# Tuning a nanobody against a bacterial response regulator

The target was a response regulator from Burkholderiales, or possibly one domain of it. The binding site spanned several helices and a glycine-rich loop.

Target sequence: MSSPLSTYIVEDSPVIRENLIATLEELVPLQVVGSAEDESTALRWLAEQGKPCDLMIVDIFLKGGTGLGVLQAAQKLRPLTKKVVLSNFATPDMRRRCLELGADEVFDKSNEIDTLIAWCMQLAGASSTNN

Starting nanobody: QVQLQESGGGLVQAGGSLRLSCAASGNISGILNVGWYRQAPGKEREFVAGIVDDFKIYADSVKGRFTISRDNAKNTVYLQMNSLKPEDTAVYYCAAFDLEEPRYYWGQGTQVTVSS

All structures and effects on binding described here were computed rather than measured. Numbering runs sequentially along each chain, without an antibody scheme.

The starting nanobody met the target's helices with its three binding loops, CDR1, CDR2 and CDR3, while its framework residues Tyr37 and Phe47 lay along the target loop around Gly65. Each trial modified the running best, initially this design.

## 1. Serine at 33

With serine in place of Asn33, predicted binding strength shrank sharply. This CDR1 asparagine had hydrogen-bonded to the target's Glu39 and Gly69 backbone. Serine is shorter and may have missed those partners in this setting, although the variant could not be placed reliably enough to tell.

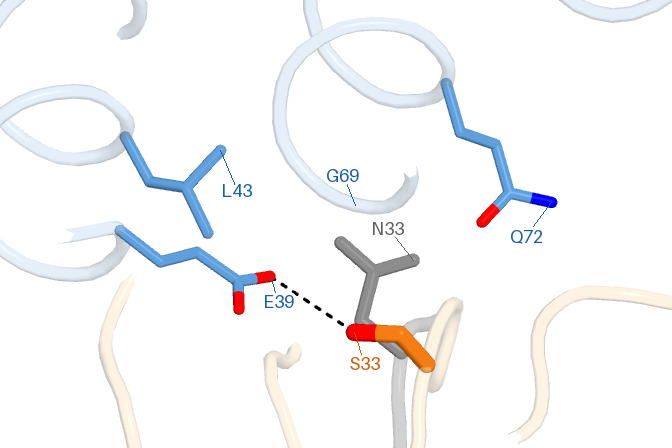
Serine in place of Asn33 near target Glu39 and Gly69, with the old side chain gray, the new one orange and target residues blue. Here and below, any dashes link polar atoms that lie close in one sampled model; only those that persist from model to model count as bonds in the text.

## 2. Arginine at 32, leucine at 97

Following the introduction of arginine in place of Leu32 and leucine in place of Phe97, the complex showed greatly impaired predicted binding. Leu32 had rested on target Gln72, and Phe97 on the target's hydrophobic Leu43, Ala73 and Leu77. No dependable arrangement emerged, and either substitution could have been responsible.

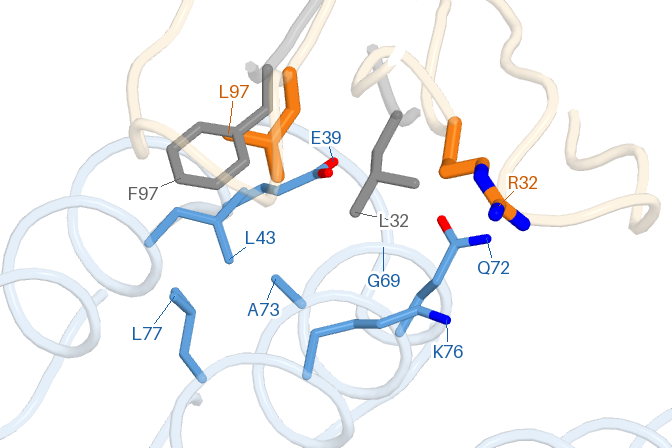
Arginine in place of Leu32 and leucine in place of Phe97, overlaid on the earlier complex near target Leu43, Gln72 and Leu77.

## 3. Glycine at 55, aspartate at 104

Glycine in place of Phe55, with aspartate in place of Tyr104, made what was predicted to be a far worse binder. Phe55 had covered target Leu68, Met94 and Arg97, while Tyr104 had lain against target Glu39, Ser40 and Leu43. The new geometry was uncertain, but removing both rings plausibly cost much of that packing.

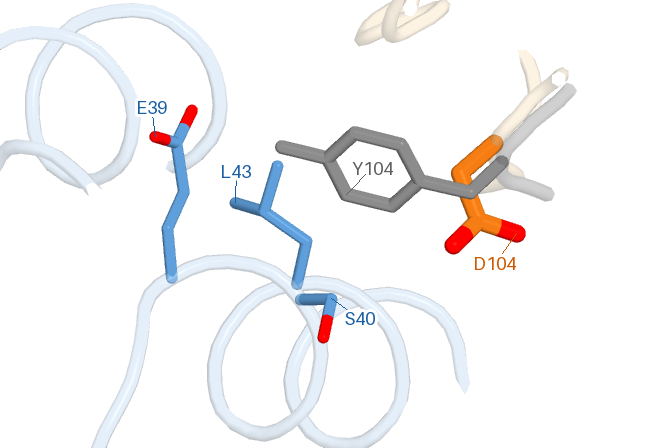
Aspartate in place of Tyr104, overlaid on the earlier complex beside target Glu39, Ser40 and Leu43.

## 4. Phenylalanine at 104

With phenylalanine adopted in place of Tyr104, the target was expected to be held more tightly. Removing the hydroxyl ended a hydrogen bond to target Glu39, yet the CDR3 ring still pressed against that residue and its neighbors Ser40 and Leu43.

The ring was apparently the useful part. A hydroxyl gives up contact with water on entering an interface, and its new hydrogen bond may not repay that cost. This variant became the running best.

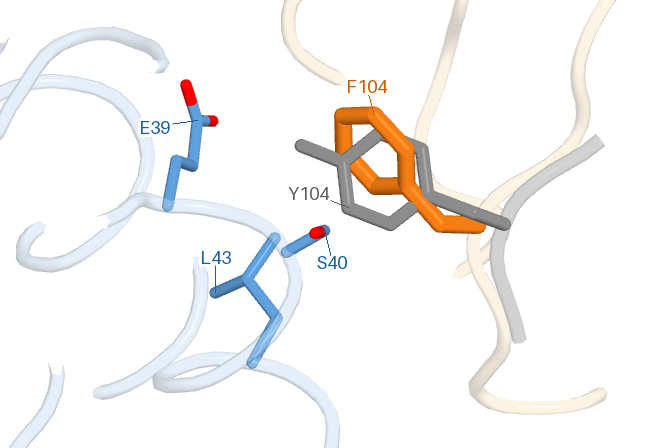
Phenylalanine in place of Tyr104 beside target Glu39, Ser40 and Leu43.

## 5. Tyrosine at 33

As I read the prediction, tyrosine in place of Asn33 was a large loss for binding. Asparagine had sat against target Gly69, close enough to bond with its backbone. A bulky ring may not have fitted there, though no trustworthy structure was available to confirm this.

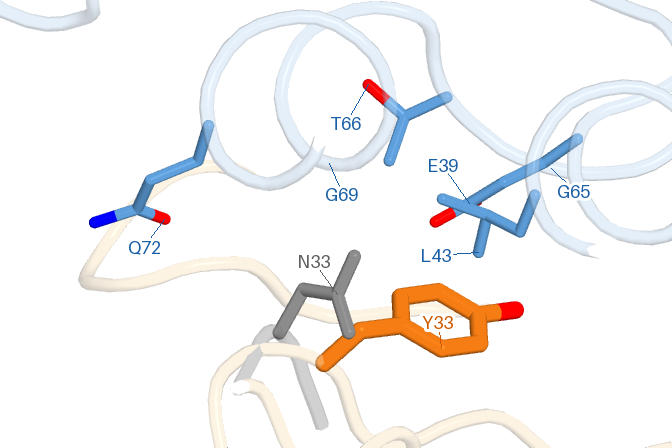
Tyrosine in place of Asn33 near target Glu39, Gly69 and Gln72.

## 6. Leucine at 104

For the variant with leucine in place of Phe104, computed binding strength fell. Leucine kept the contact with target Ser40 but lost those with Glu39 and Leu43. Hydrophobicity alone seemed insufficient: spanning this patch probably took a broad, flat ring. Phe104 stayed.

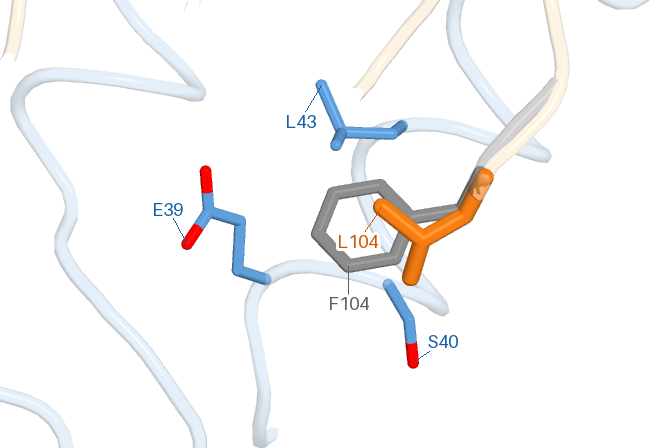
Leucine in place of Phe104 beside target Glu39, Ser40 and Leu43.

## 7. Tyrosine at 32

After tyrosine was put in place of Leu32, the modelled complex showed impaired binding. Tyrosine only grazed target Gln72, where leucine had packed. The binder's Leu99 also traded target Leu77 for Gln72 and Ala73, and its Phe104 lost contact with target Glu39, suggesting that a poor fit in CDR1 had disturbed CDR3.

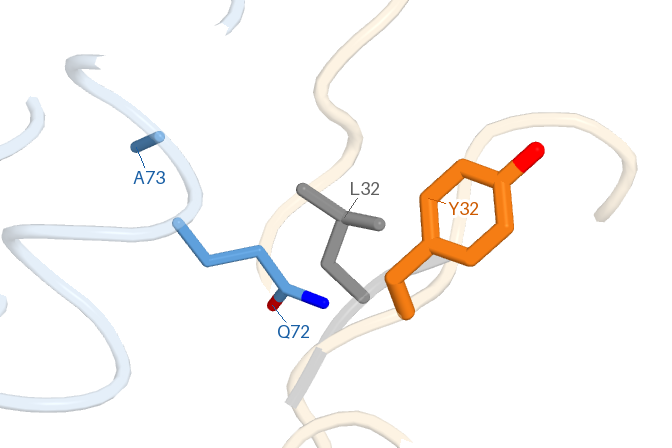
Tyrosine in place of Leu32 near target Gln72 and Ala73.

## 8. Methionine at 32, leucine at 55

Methionine in place of Leu32, with leucine in place of Phe55, gave a much worse predicted binder. Both substitutions preserved hydrophobic character, the first facing target Gln72 and the second target Leu68, Met94 and Arg97. Even so, no convincing complex resulted. Shape may have mattered at either position or both.

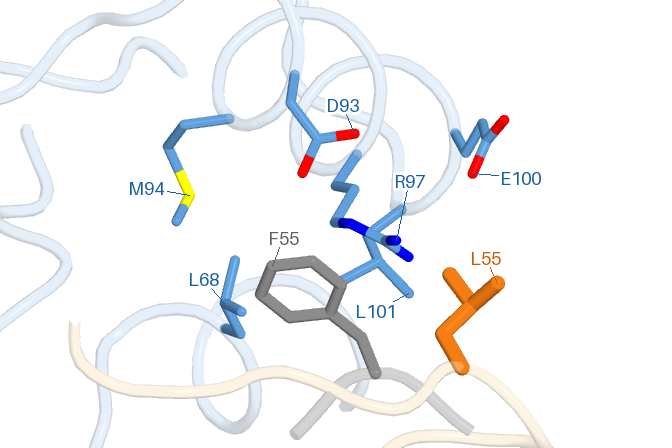
Leucine in place of Phe55 near target Leu68, Met94 and Arg97.

## 9. Glutamine at 53, arginine at 55

With glutamine in place of Asp53 and arginine in place of Phe55, the expected hold on the target was far weaker. Asp53 had only brushed target Gln72 and Leu101. Arginine would have brought positive charge toward target Arg97 and its hydrophobic neighbors, a plausible problem, but the substitutions came together and the variant's placement was unresolved.

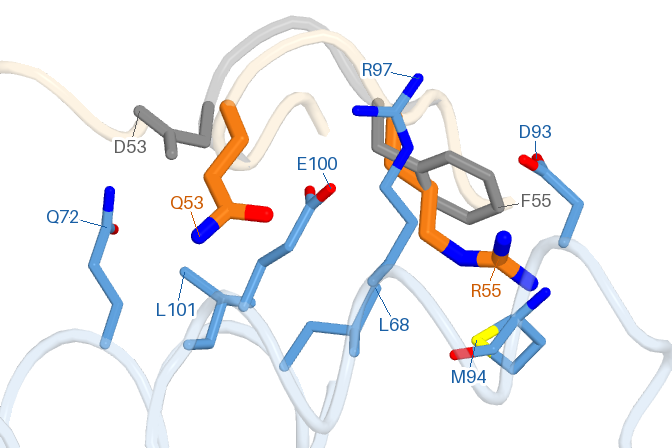
Glutamine in place of Asp53 and arginine in place of Phe55, overlaid on the earlier complex near target Gln72, Met94 and Arg97.

## 10. Lysine at 33, arginine at 57

I saw lysine in place of Asn33, with arginine in place of Ile57, as a heavy loss for predicted binding. Asn33 had bonded to target Glu39 and Gly69, and Ile57 had leaned on target Phe61 and Thr66. Long, charged side chains may have crowded these spots, though the prediction settled on no clear binding mode.

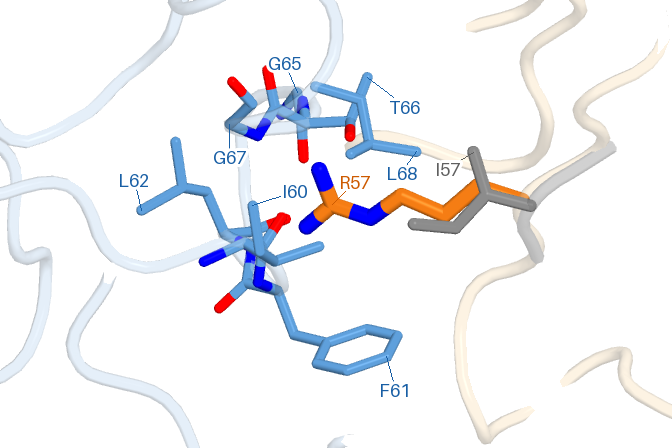
Arginine in place of Ile57, overlaid on the earlier complex near target Phe61 and Thr66.

## 11. Tryptophan at 55, aspartate at 104

For the variant with tryptophan in place of Phe55 and aspartate in place of Phe104, predicted binding strength dropped steeply. Tryptophan kept target Leu68 and Arg97 but lost Met94. Aspartate exchanged the ring's packing for a backbone hydrogen bond with target Ser40, and may have been repelled by target Glu39.

The whole nanobody shifted. Its Asn33 and Tyr37 found new hydrogen bonds, but Leu32 left target Gln72, and Phe47 lost its backbone bond to target Lys63. Neither substitution could be blamed alone.

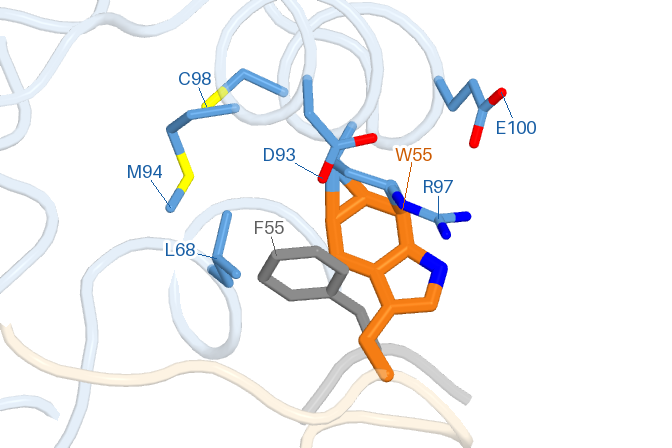
Tryptophan in place of Phe55 near target Leu68, Met94 and Arg97.

## 12. Alanine at 97

With alanine in place of Phe97, the complex showed severely impaired computed binding. The ring had bridged target Leu43, Ala73 and Leu77, whereas alanine scarcely reached target Glu39 and Leu43. The binder's Phe104 also lost target Leu43, and its Ile57 lost target Thr66. This single substitution pointed to Phe97 as a hydrophobic anchor that supported other contacts.

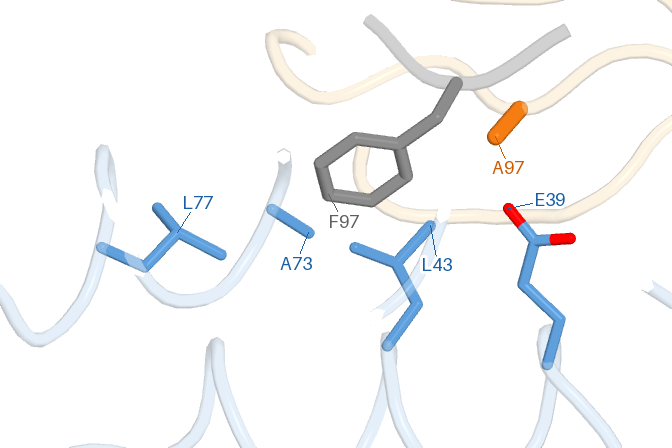
Alanine in place of Phe97 near target Leu43, Ala73 and Leu77.

## 13. Glutamine at 33

Glutamine in place of Asn33 was predicted to make a far poorer binder. It still touched target Gly69, but the hydrogen bonds to that residue and target Glu39 were gone. The amide was the same, so the extra methylene probably made the side chain too long for the space.

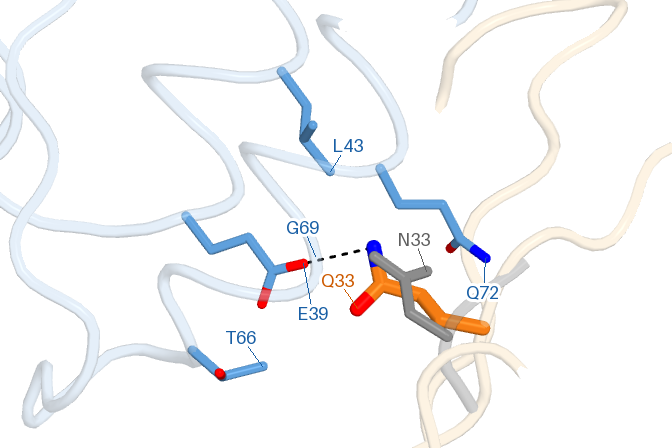
Glutamine in place of Asn33 near target Glu39, Gly69 and Gln72.

## 14. Glutamine at 52, lysine at 53

Had glutamine in place of Val52 and lysine in place of Asp53 been adopted, the predicted grip would have been much weaker. Val52 had nestled among target Leu68, Gly69, Gln72 and Leu101. A longer polar residue there, or the charge reversal next door, could have spoiled the fit; no reliable structure distinguished the two.

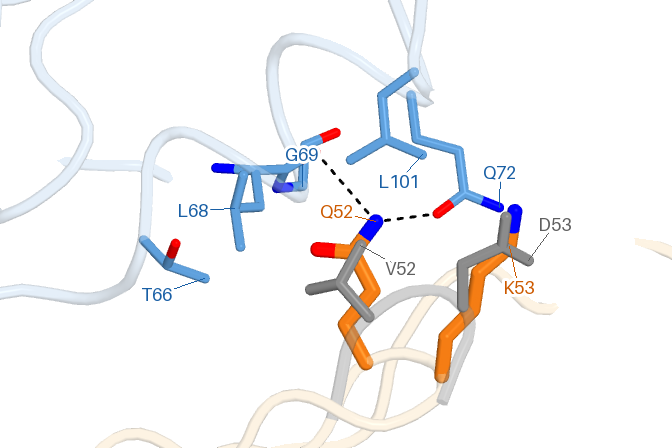
Glutamine in place of Val52 and lysine in place of Asp53 near target Leu68, Gln72 and Leu101.

## 15. Serine at 33, valine at 99

By my reading, serine in place of Asn33, with valine in place of Leu99, was a gain for predicted binding. Serine hydrogen-bonded to target Gln72 instead of Glu39 and Gly69. Valine kept target Lys76 and exchanged Leu77 for Ala73, while the binder's Val52 lost contact with target Gly69.

Serine alone had fared very badly in trial 1, but here it had Val99 and Phe104 for company. Its effect may have depended on those residues, although valine was never tested separately, so the credit could not be divided. Both substitutions entered the running best.

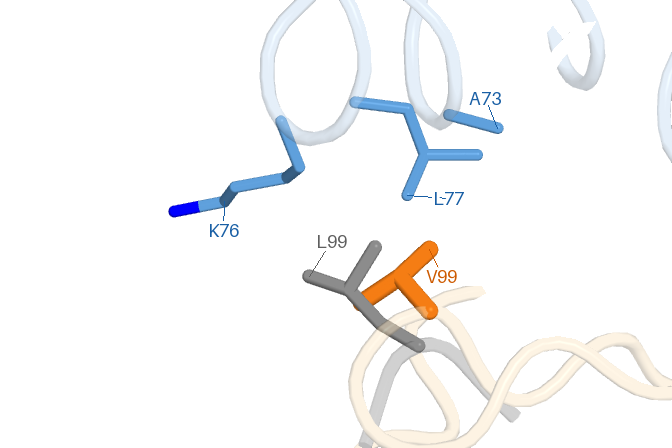
Valine in place of Leu99 near target Ala73, Lys76 and Leu77.

## 16. Threonine at 56, glutamate at 103

With threonine in place of Lys56 and glutamate in place of Arg103, modelled binding strength stayed about the same. Neither original residue had made steady contact, nor did threonine. Glutamate formed a salt bridge with target Arg44.

Meanwhile, the binder's Ser33 lost its bond to target Gln72, Leu32 gained target Ala73, and Val99 moved from target Ala73 to Leu77. These changes may have cancelled out, and the pair was not kept.

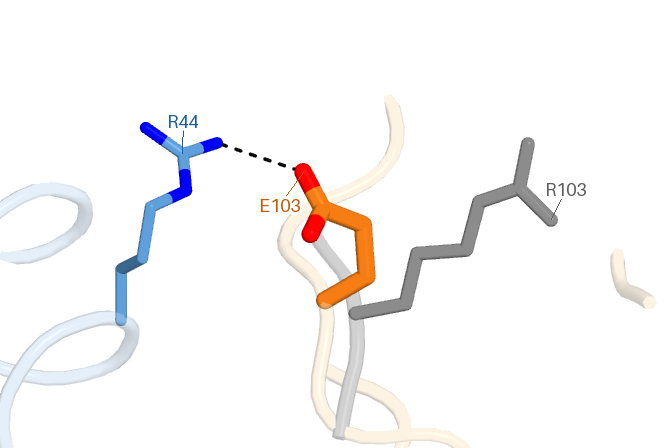
Glutamate in place of Arg103 near target Arg44.

## 17. Aspartate at 100

Following the introduction of aspartate in place of Glu100, the complex showed essentially unchanged predicted binding. Glutamate had lacked a steady partner, whereas aspartate made a salt bridge with target Lys76. Exposed charges are already well satisfied by water, which may explain why pairing them added little. The running best stood.

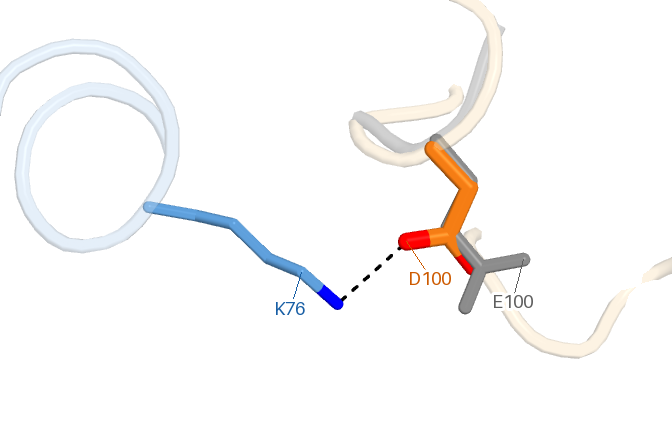
Aspartate in place of Glu100 near target Lys76.

## The resulting design

The overall best came from trial 15, carrying serine in place of Asn33, valine in place of Leu99 and phenylalanine in place of Tyr104. Its predicted binding was far better than the starting design's, and its interface was modelled with confidence.

Final nanobody: QVQLQESGGGLVQAGGSLRLSCAASGNISGILSVGWYRQAPGKEREFVAGIVDDFKIYADSVKGRFTISRDNAKNTVYLQMNSLKPEDTAVYYCAAFDVEEPRFYWGQGTQVTVSS

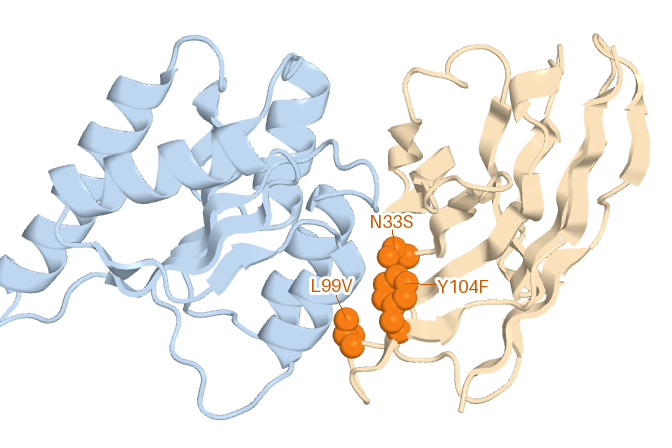
The whole final complex, with the target pale blue, the binder pale orange and side chains that differ from the start as orange spheres.

## What this target wants

The predictions favored phenylalanine at three binder positions: 97 against target Leu43, Ala73 and Leu77; 104 against target Ser40 and Leu43; and 55 against target Leu68, Met94 and Arg97. Single substitutions supported the first two, while 55 was only ever changed alongside another position.

Around these rings, the favored design used aliphatic side chains at 32, 52, 57 and 99, with framework Tyr37 and Phe47 holding the target loop. Target Gln72 was a polar hub, hydrogen-bonding with the binder's Ser33 and Asp53 and making a backbone bond with Leu32. Position 33 suited a small polar residue, with serine succeeding only alongside Val99 and Phe104.

The predictions argued against longer or bulkier residues at 33, tyrosine at 32 and losing the rings at 97 or 104. Paired substitutions that put charge into packed positions also fared badly, and new salt bridges at the edge brought no clear gain. Above all, the predictions favored close hydrophobic packing around a compact polar center.